Substitutions in a minibinder against a DinB family protein

The target is a DinB family protein from Alicyclobacillaceae.

Target sequence: MTKVAPFADAWLRHRLITSDILDGLTDDHALEFKPWDGAMSLRELVVHMLVAADMFTSTVQNGSFSRPNPDALPKPTTLAELRAATHDFTNRTKDQLASISDETYDKMIDTTQVFGQPLPAHALLGIMKDHEIHHKGQLFVYGRMLGMEKMPPIVRRTI

Starting binder sequence: MDVEDMPPEARKIVFEIPEDGQFMMQGVLSYLNSQEPLSDEEVVAILRRAFEGMKKYFPEEFER

Modelled complex:
Amino acid sequence: MTKVAPFADAWLRHRLITSDILDGLTDDHALEFKPWDGAMSLRELVVHMLVAADMFTSTVQNGSFSRPNPDALPKPTTLAELRAATHDFTNRTKDQLASISDETYDKMIDTTQVFGQPLPAHALLGIMKDHEIHHKGQLFVYGRMLGMEKMPPIVRRTI
Amino acid sequence: MDVEDMPPEARKIVFEIPEDGQFMMQGVLSYLNSQEPLSDEEVVAILRRAFEGMKKYFPEEFER
């Protein structure tokens, strides 16, 4: 078992709960929902979660700060498209995590220009997971405000 | 010493960093403190560099 494997399992369980929330939505108007002025819309929040995780894993994989081309970012306009983008990014991030060797997991990555300090890959992954969990918590609030009566549990056995 | 107890310039940098930037700074500081204690000056330097980097690479997070 690689050093990354327990992390990848834990991260994926959080991401799949995000997908469970999206599966409970029924109206495409949900994509535009903002809980207050200046908040991200539900669509923006989910895309932000997908893109941020992809940035962290790509940065680890490439050994340097890496960000997706803005023109290649998902621009879903329906719930079906948002769910598809979530599925595709989740599989991509899962595969990127699975490729991280023990050597890469411990490798120092020069992120000084972005985060002010070089960091080992495992510290970047820790930030990635904290970010995922934080925004997933926000998404629960969006779901409740949109009237979802039965929220998914925060516990997942299967992945 | 926590960030709110630091000199005004350090507090201002943290206050102006968007929420996502604060998560990144927390991870940076947590890792570095696990290696060896940082002086206040070292923390301020890291915060300043991170602020400038995030502003450069994530300008959309710094809405007006």

Every structure and every effect on binding described here is a computational prediction, not a measurement.

The first round introduces E19R and F23W into the starting binder, and together they are predicted to impair binding severely. In the parent, both sit on the binder's second helix: E19 hydrogen-bonds to target H134, and F23 packs against target D130 and H134. The variant has no reliable docked position, so the effects of charge reversal and a larger ring cannot be separated.

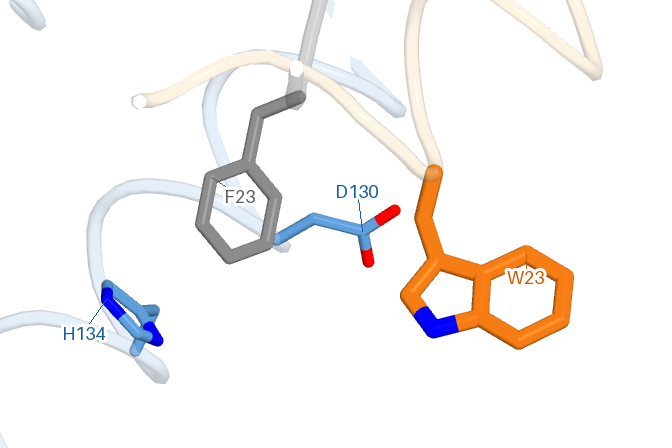
F23W overlaid on the parent's pose near target D130 and H134, with the old side chain gray, the new one orange and target residues blue. Here and below, any dashes link polar atoms that lie close in one sampled model; the discussion ignores those that don't recur across predictions.

In the M54A and F58L mutant, predicted binding is diminished. Binder M54, on the third helix, rests against target F115, while F58 in the following loop touches target M55, F65 and V114. Both replacements are smaller and may leave this nonpolar patch underfilled, though the variant's placement is too uncertain to confirm that.

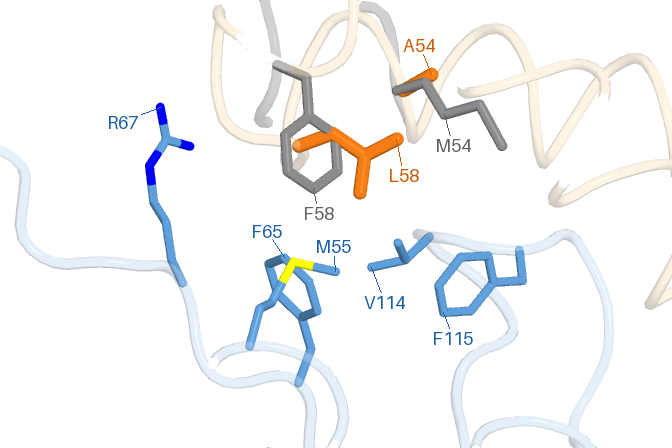
F58L and M54A beside target M55, F65, V114 and F115.

Pairing E19R with F58L makes for a worse predicted binder. The pair removes the glutamate that bonds to target H134 and the ring that lies against target M55, F65 and V114. Again no clear binding mode emerges, and either change could be responsible.

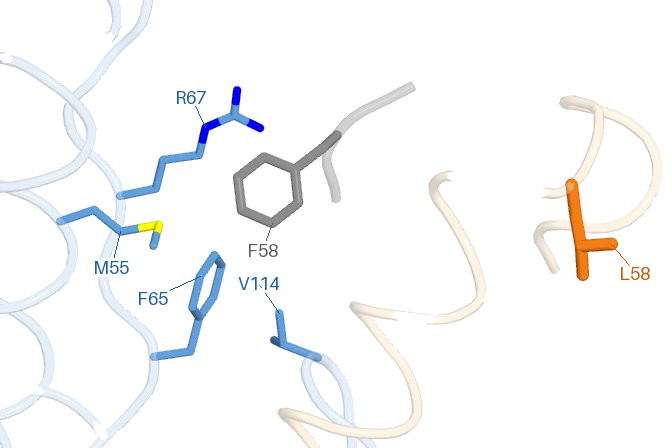
F58L overlaid on the parent's pose near target M55, F65 and V114.

Introducing G27P and Y31R into the second helix is expected to impair binding greatly. Binder G27 only grazes target I127, whereas Y31 lies across target L119, P120 and A123. The variant cannot be placed with confidence. Proline may distort the helix, and arginine may be a poor substitute for an aromatic ring on that nonpolar surface.

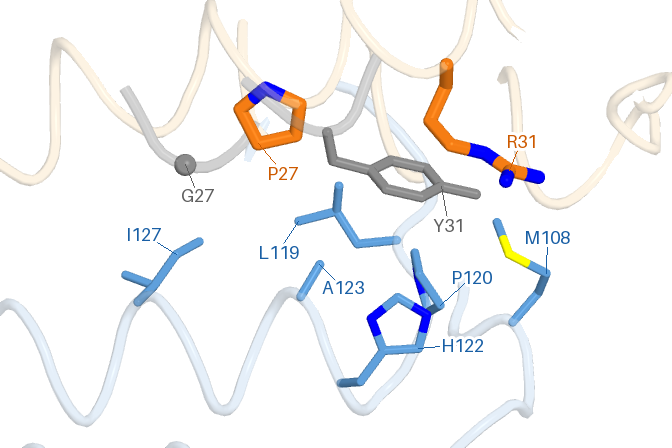
Y31R and G27P overlaid on the parent's pose near target L119, P120, A123 and I127.

With E19R and R49A, computed binding is sharply diminished. Binder R49, on the third helix, packs against target G116 and hydrogen-bonds to its backbone, a bond that an alanine side chain cannot make. Like the earlier E19R variants, this one lacks a dependable pose, which casts suspicion on arginine at 19 without isolating it.

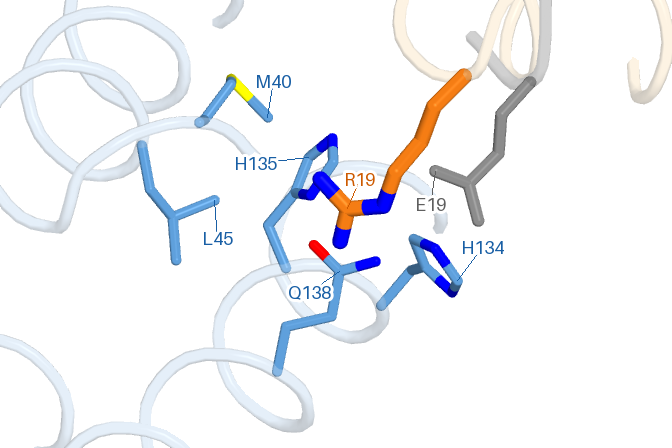
E19R overlaid on the parent's pose near target H134, H135 and Q138.

F15D with Y57F makes for a better predicted binder and becomes the parent. Position 15, on the first helix, has no lasting target contact with either side chain. On the third helix, Y57 packs against target F65, Q113 and V114 and hydrogen-bonds to Q113 and, through backbone, to R67. F57 gives up those bonds and packs against target F65, S66, R67 and V114, suggesting that the ring matters more than its hydroxyl. Elsewhere, binder D20 trades bonds to target H48 and H131 for H134 and Q138, and binder M24 reaches target I127. The gain belongs to the pair.

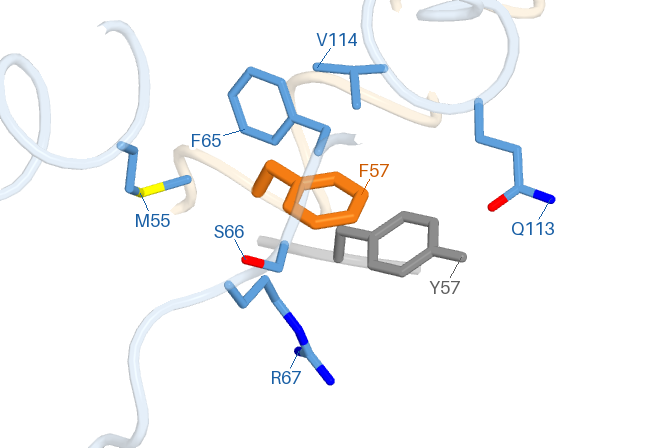
Y57F among target F65, S66, R67, Q113 and V114.

When introduced into this parent, M24L and E42Q impair predicted binding. M24, on the second helix, packs against target F115 and I127, but L24 only brushes target I127 and H131. Position 42, on the third helix, makes no persistent contact either way. The shorter leucine may fit poorly in this particular arrangement, although E42Q could contribute.

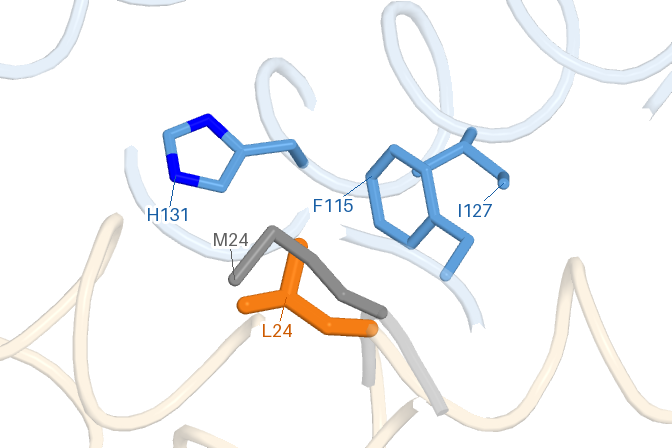
M24L near target F115, I127 and H131.

In the single mutant D20R, modelled binding is diminished. The parent's D20, on the second helix, hydrogen-bonds to target H134 and Q138, while R20 manages only a backbone bond to H134. Binder M24, E60 and E61 also lose their packing on target I127, M40 and H48, respectively. A short, acidic hydrogen-bond acceptor appears to suit this histidine-rich site better than a long, positive side chain.

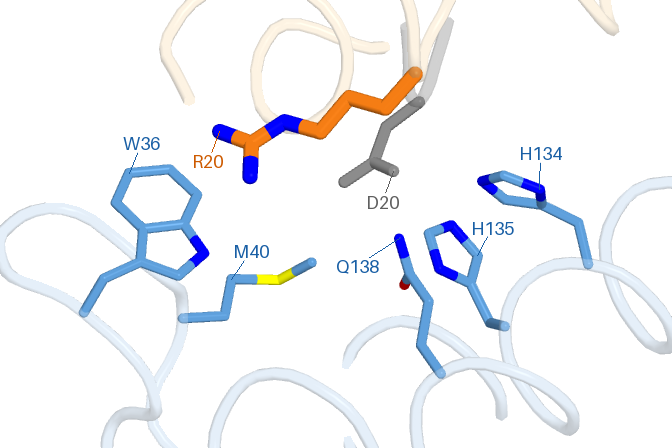
D20R near target H134, H135 and Q138.

Q26V together with M54W makes for a far better predicted binder, and both are carried forward. Position 26, on the second helix, has no stable target contact before or after. Binder M54 packs on target F115 and shares a backbone-to-backbone hydrogen bond with target V114. W54 instead packs on V114 and bonds to its backbone, as suits an indole, which combines a broad nonpolar face with a hydrogen-bond donor. Binder D20 also returns from target H134 and Q138 to H48 and H131. Tryptophan is the more visible explanation, but valine's share is unknown.

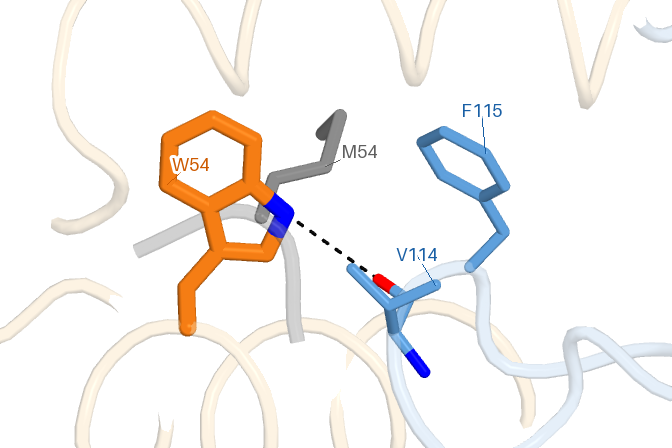
M54W beside target V114 and F115.

Introduced alone, I17L improves predicted binding and joins the parent. Neither side chain, in the loop before the second helix, touches the target consistently. Binder D20 loses its packing on target H131, and binder F58 and E60 lose their packing and salt bridge, respectively, with target R67. The contacts do not explain the gain; an effect on the binder's own fold is possible.

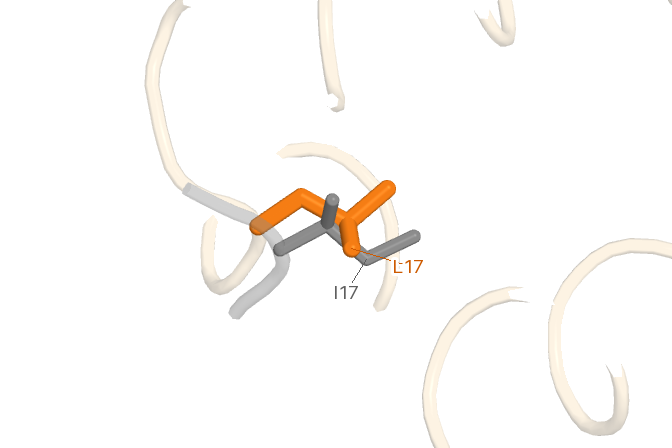
I17L, with no target residue close enough to be drawn.

The I46Y and W54D mutant shows greatly diminished binding in the prediction. Binder I46, on the third helix, packs against target G116 and Q117, and W54 holds target V114. No trustworthy complex is obtained. Aspartate offers neither the indole's surface nor its donor, and tyrosine may crowd the target loop, so both are plausible causes.

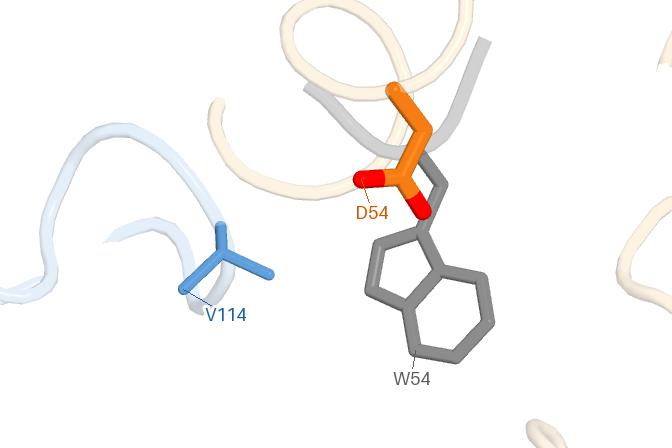
W54D overlaid on the parent's pose near target V114.

Combining F23W and G53L makes for a much worse predicted binder. W23 touches the same target residues as F23, namely D130, H131 and H134. On the third helix, L53 packs against target Q113, which glycine scarcely reaches. Binder E19 gains hydrogen bonds to target H134 and Q138, while binder I46 loses target Q117. These contacts do not account for so large a drop, though both F23W variants fare badly.

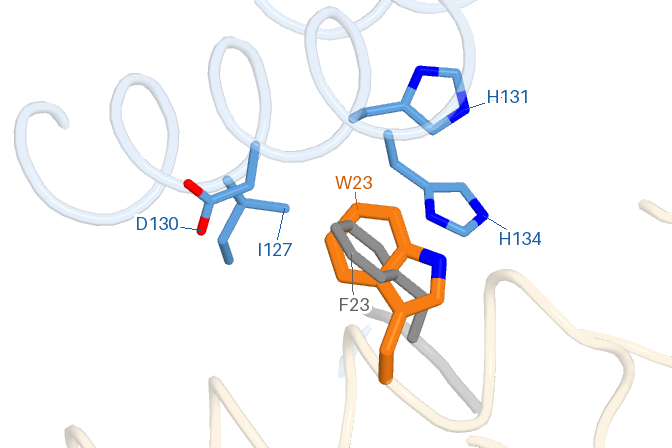
F23W beside target I127, D130, H131 and H134.

Introducing L32E and I46T is predicted to impair binding heavily. L32, on the second helix, packs against target Q117 and L119; E32 keeps Q117 and hydrogen-bonds to it but loses L119. T46 retains target G116 and loses Q117. Binder V28 and Y31 also lose target L119 and H122, respectively, and W54 loses its backbone bond to target V114. Binder E19 again picks up target H134 and Q138, but added polar bonds apparently cannot replace the nonpolar packing along this loop.

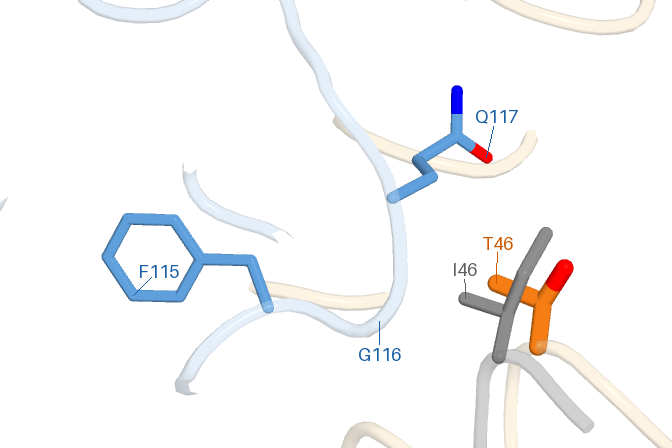
I46T near target F115, G116 and Q117.

In the D20H and F57E mutant, expected binding is strongly diminished. Binder D20 hydrogen-bonds to target H48, H131 and H135; H20 bonds to and packs on H48 and H135 but misses H131. F57 packs against target F65, R67 and Q113, whereas E57 keeps the F65 contact, forms a salt bridge with R67 and bonds to Q113. Binder W54 loses its bond to target V114, and binder R64 leaves target M40. The new polar contacts seem not to compensate for removing both the aspartate and the ring.

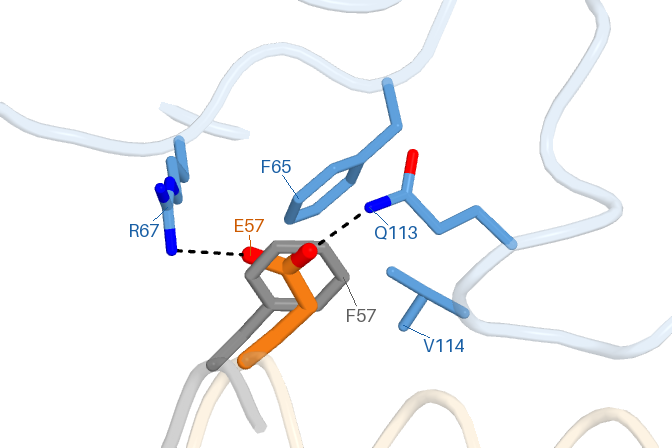
F57E among target F65, R67, Q113 and V114.

E61M makes for an essentially unchanged binder in the prediction, and the parent is retained. On the fourth helix, glutamate and methionine alike only skim target H48, which probably explains why removing the charge matters so little.

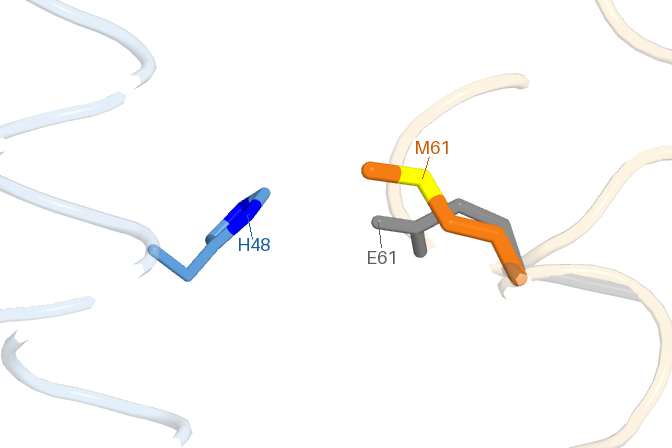
E61M near target H48.

When introduced together, P7S and M24L improve predicted binding, and both are kept. Loop position 7 has no sustained target contact with either residue. Binder M24 now packs against target F56, F115, I127 and H131; L24 keeps all but I127, and binder D20 regains its packing on H131. Leucine stays engaged here, unlike in the round with E42Q, so its fit may depend on the surrounding substitutions. The improvement cannot be assigned to it rather than P7S.

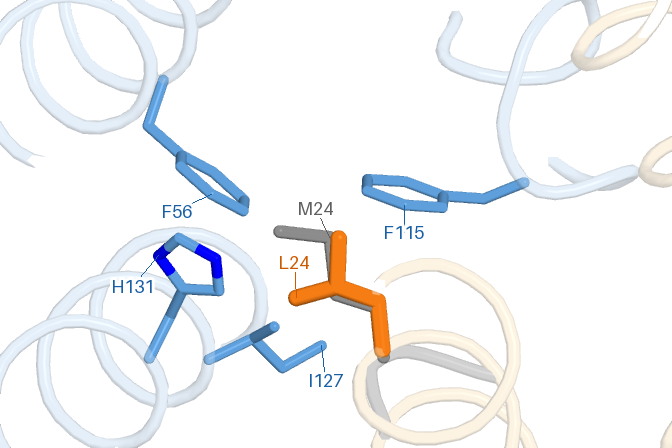
M24L among target F56, F115, I127 and H131.

This variant is the best overall, carrying P7S, F15D, I17L, M24L, Q26V, M54W and Y57F. It is predicted to bind far better than the starting design, with a confidently modelled interface.

Final binder sequence: MDVEDMSPEARKIVDELPEDGQFLMVGVLSYLNSQEPLSDEEVVAILRRAFEGWKKFFPEEFER

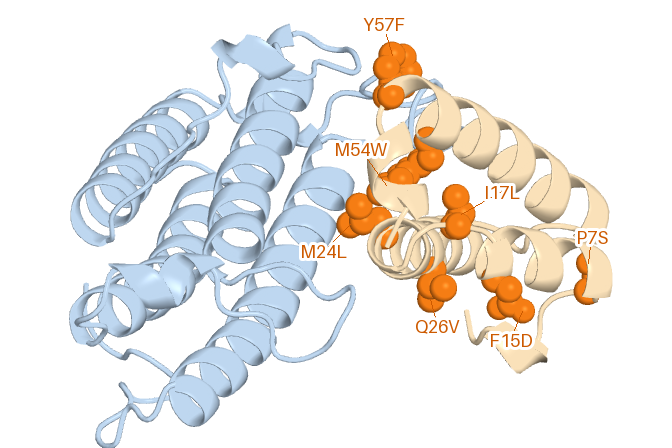
The final complex, with the target pale blue, the binder pale orange and side chains that differ from the start shown as orange spheres.

For this target, the predictions favor an acidic anchor beside a broad nonpolar surface. The anchor is binder D20, bonding to target H48, H131 and H135, with F23 packed against target D130, H131 and H134. Arginine at 20 is disfavored on its own, and histidine at 20, arginine at 19 and tryptophan at 23 appear only in poorer combinations.

The target stretch from V114 to A123 is best served by nonpolar binder side chains: leucine or methionine at 24, depending on context, along with M25, V28, Y31, L32, I46 and A50. The favored hydrogen bonds here go to the target backbone, from binder R49 to G116 and from binder W54 to V114. Aromatic rings at binder 57 and 58 cover target F65 and its neighbors, while position 61 accepts either glutamate or methionine.

The predictions argue against shrinking these nonpolar side chains at 54 and 58, placing charges at 31, 32, 54 or 57, or putting proline in the second helix, although that evidence comes from paired substitutions. An extra hydrogen bond or salt bridge is no assurance of better predicted binding, and positions away from the interface deserve attention, as I17L shows.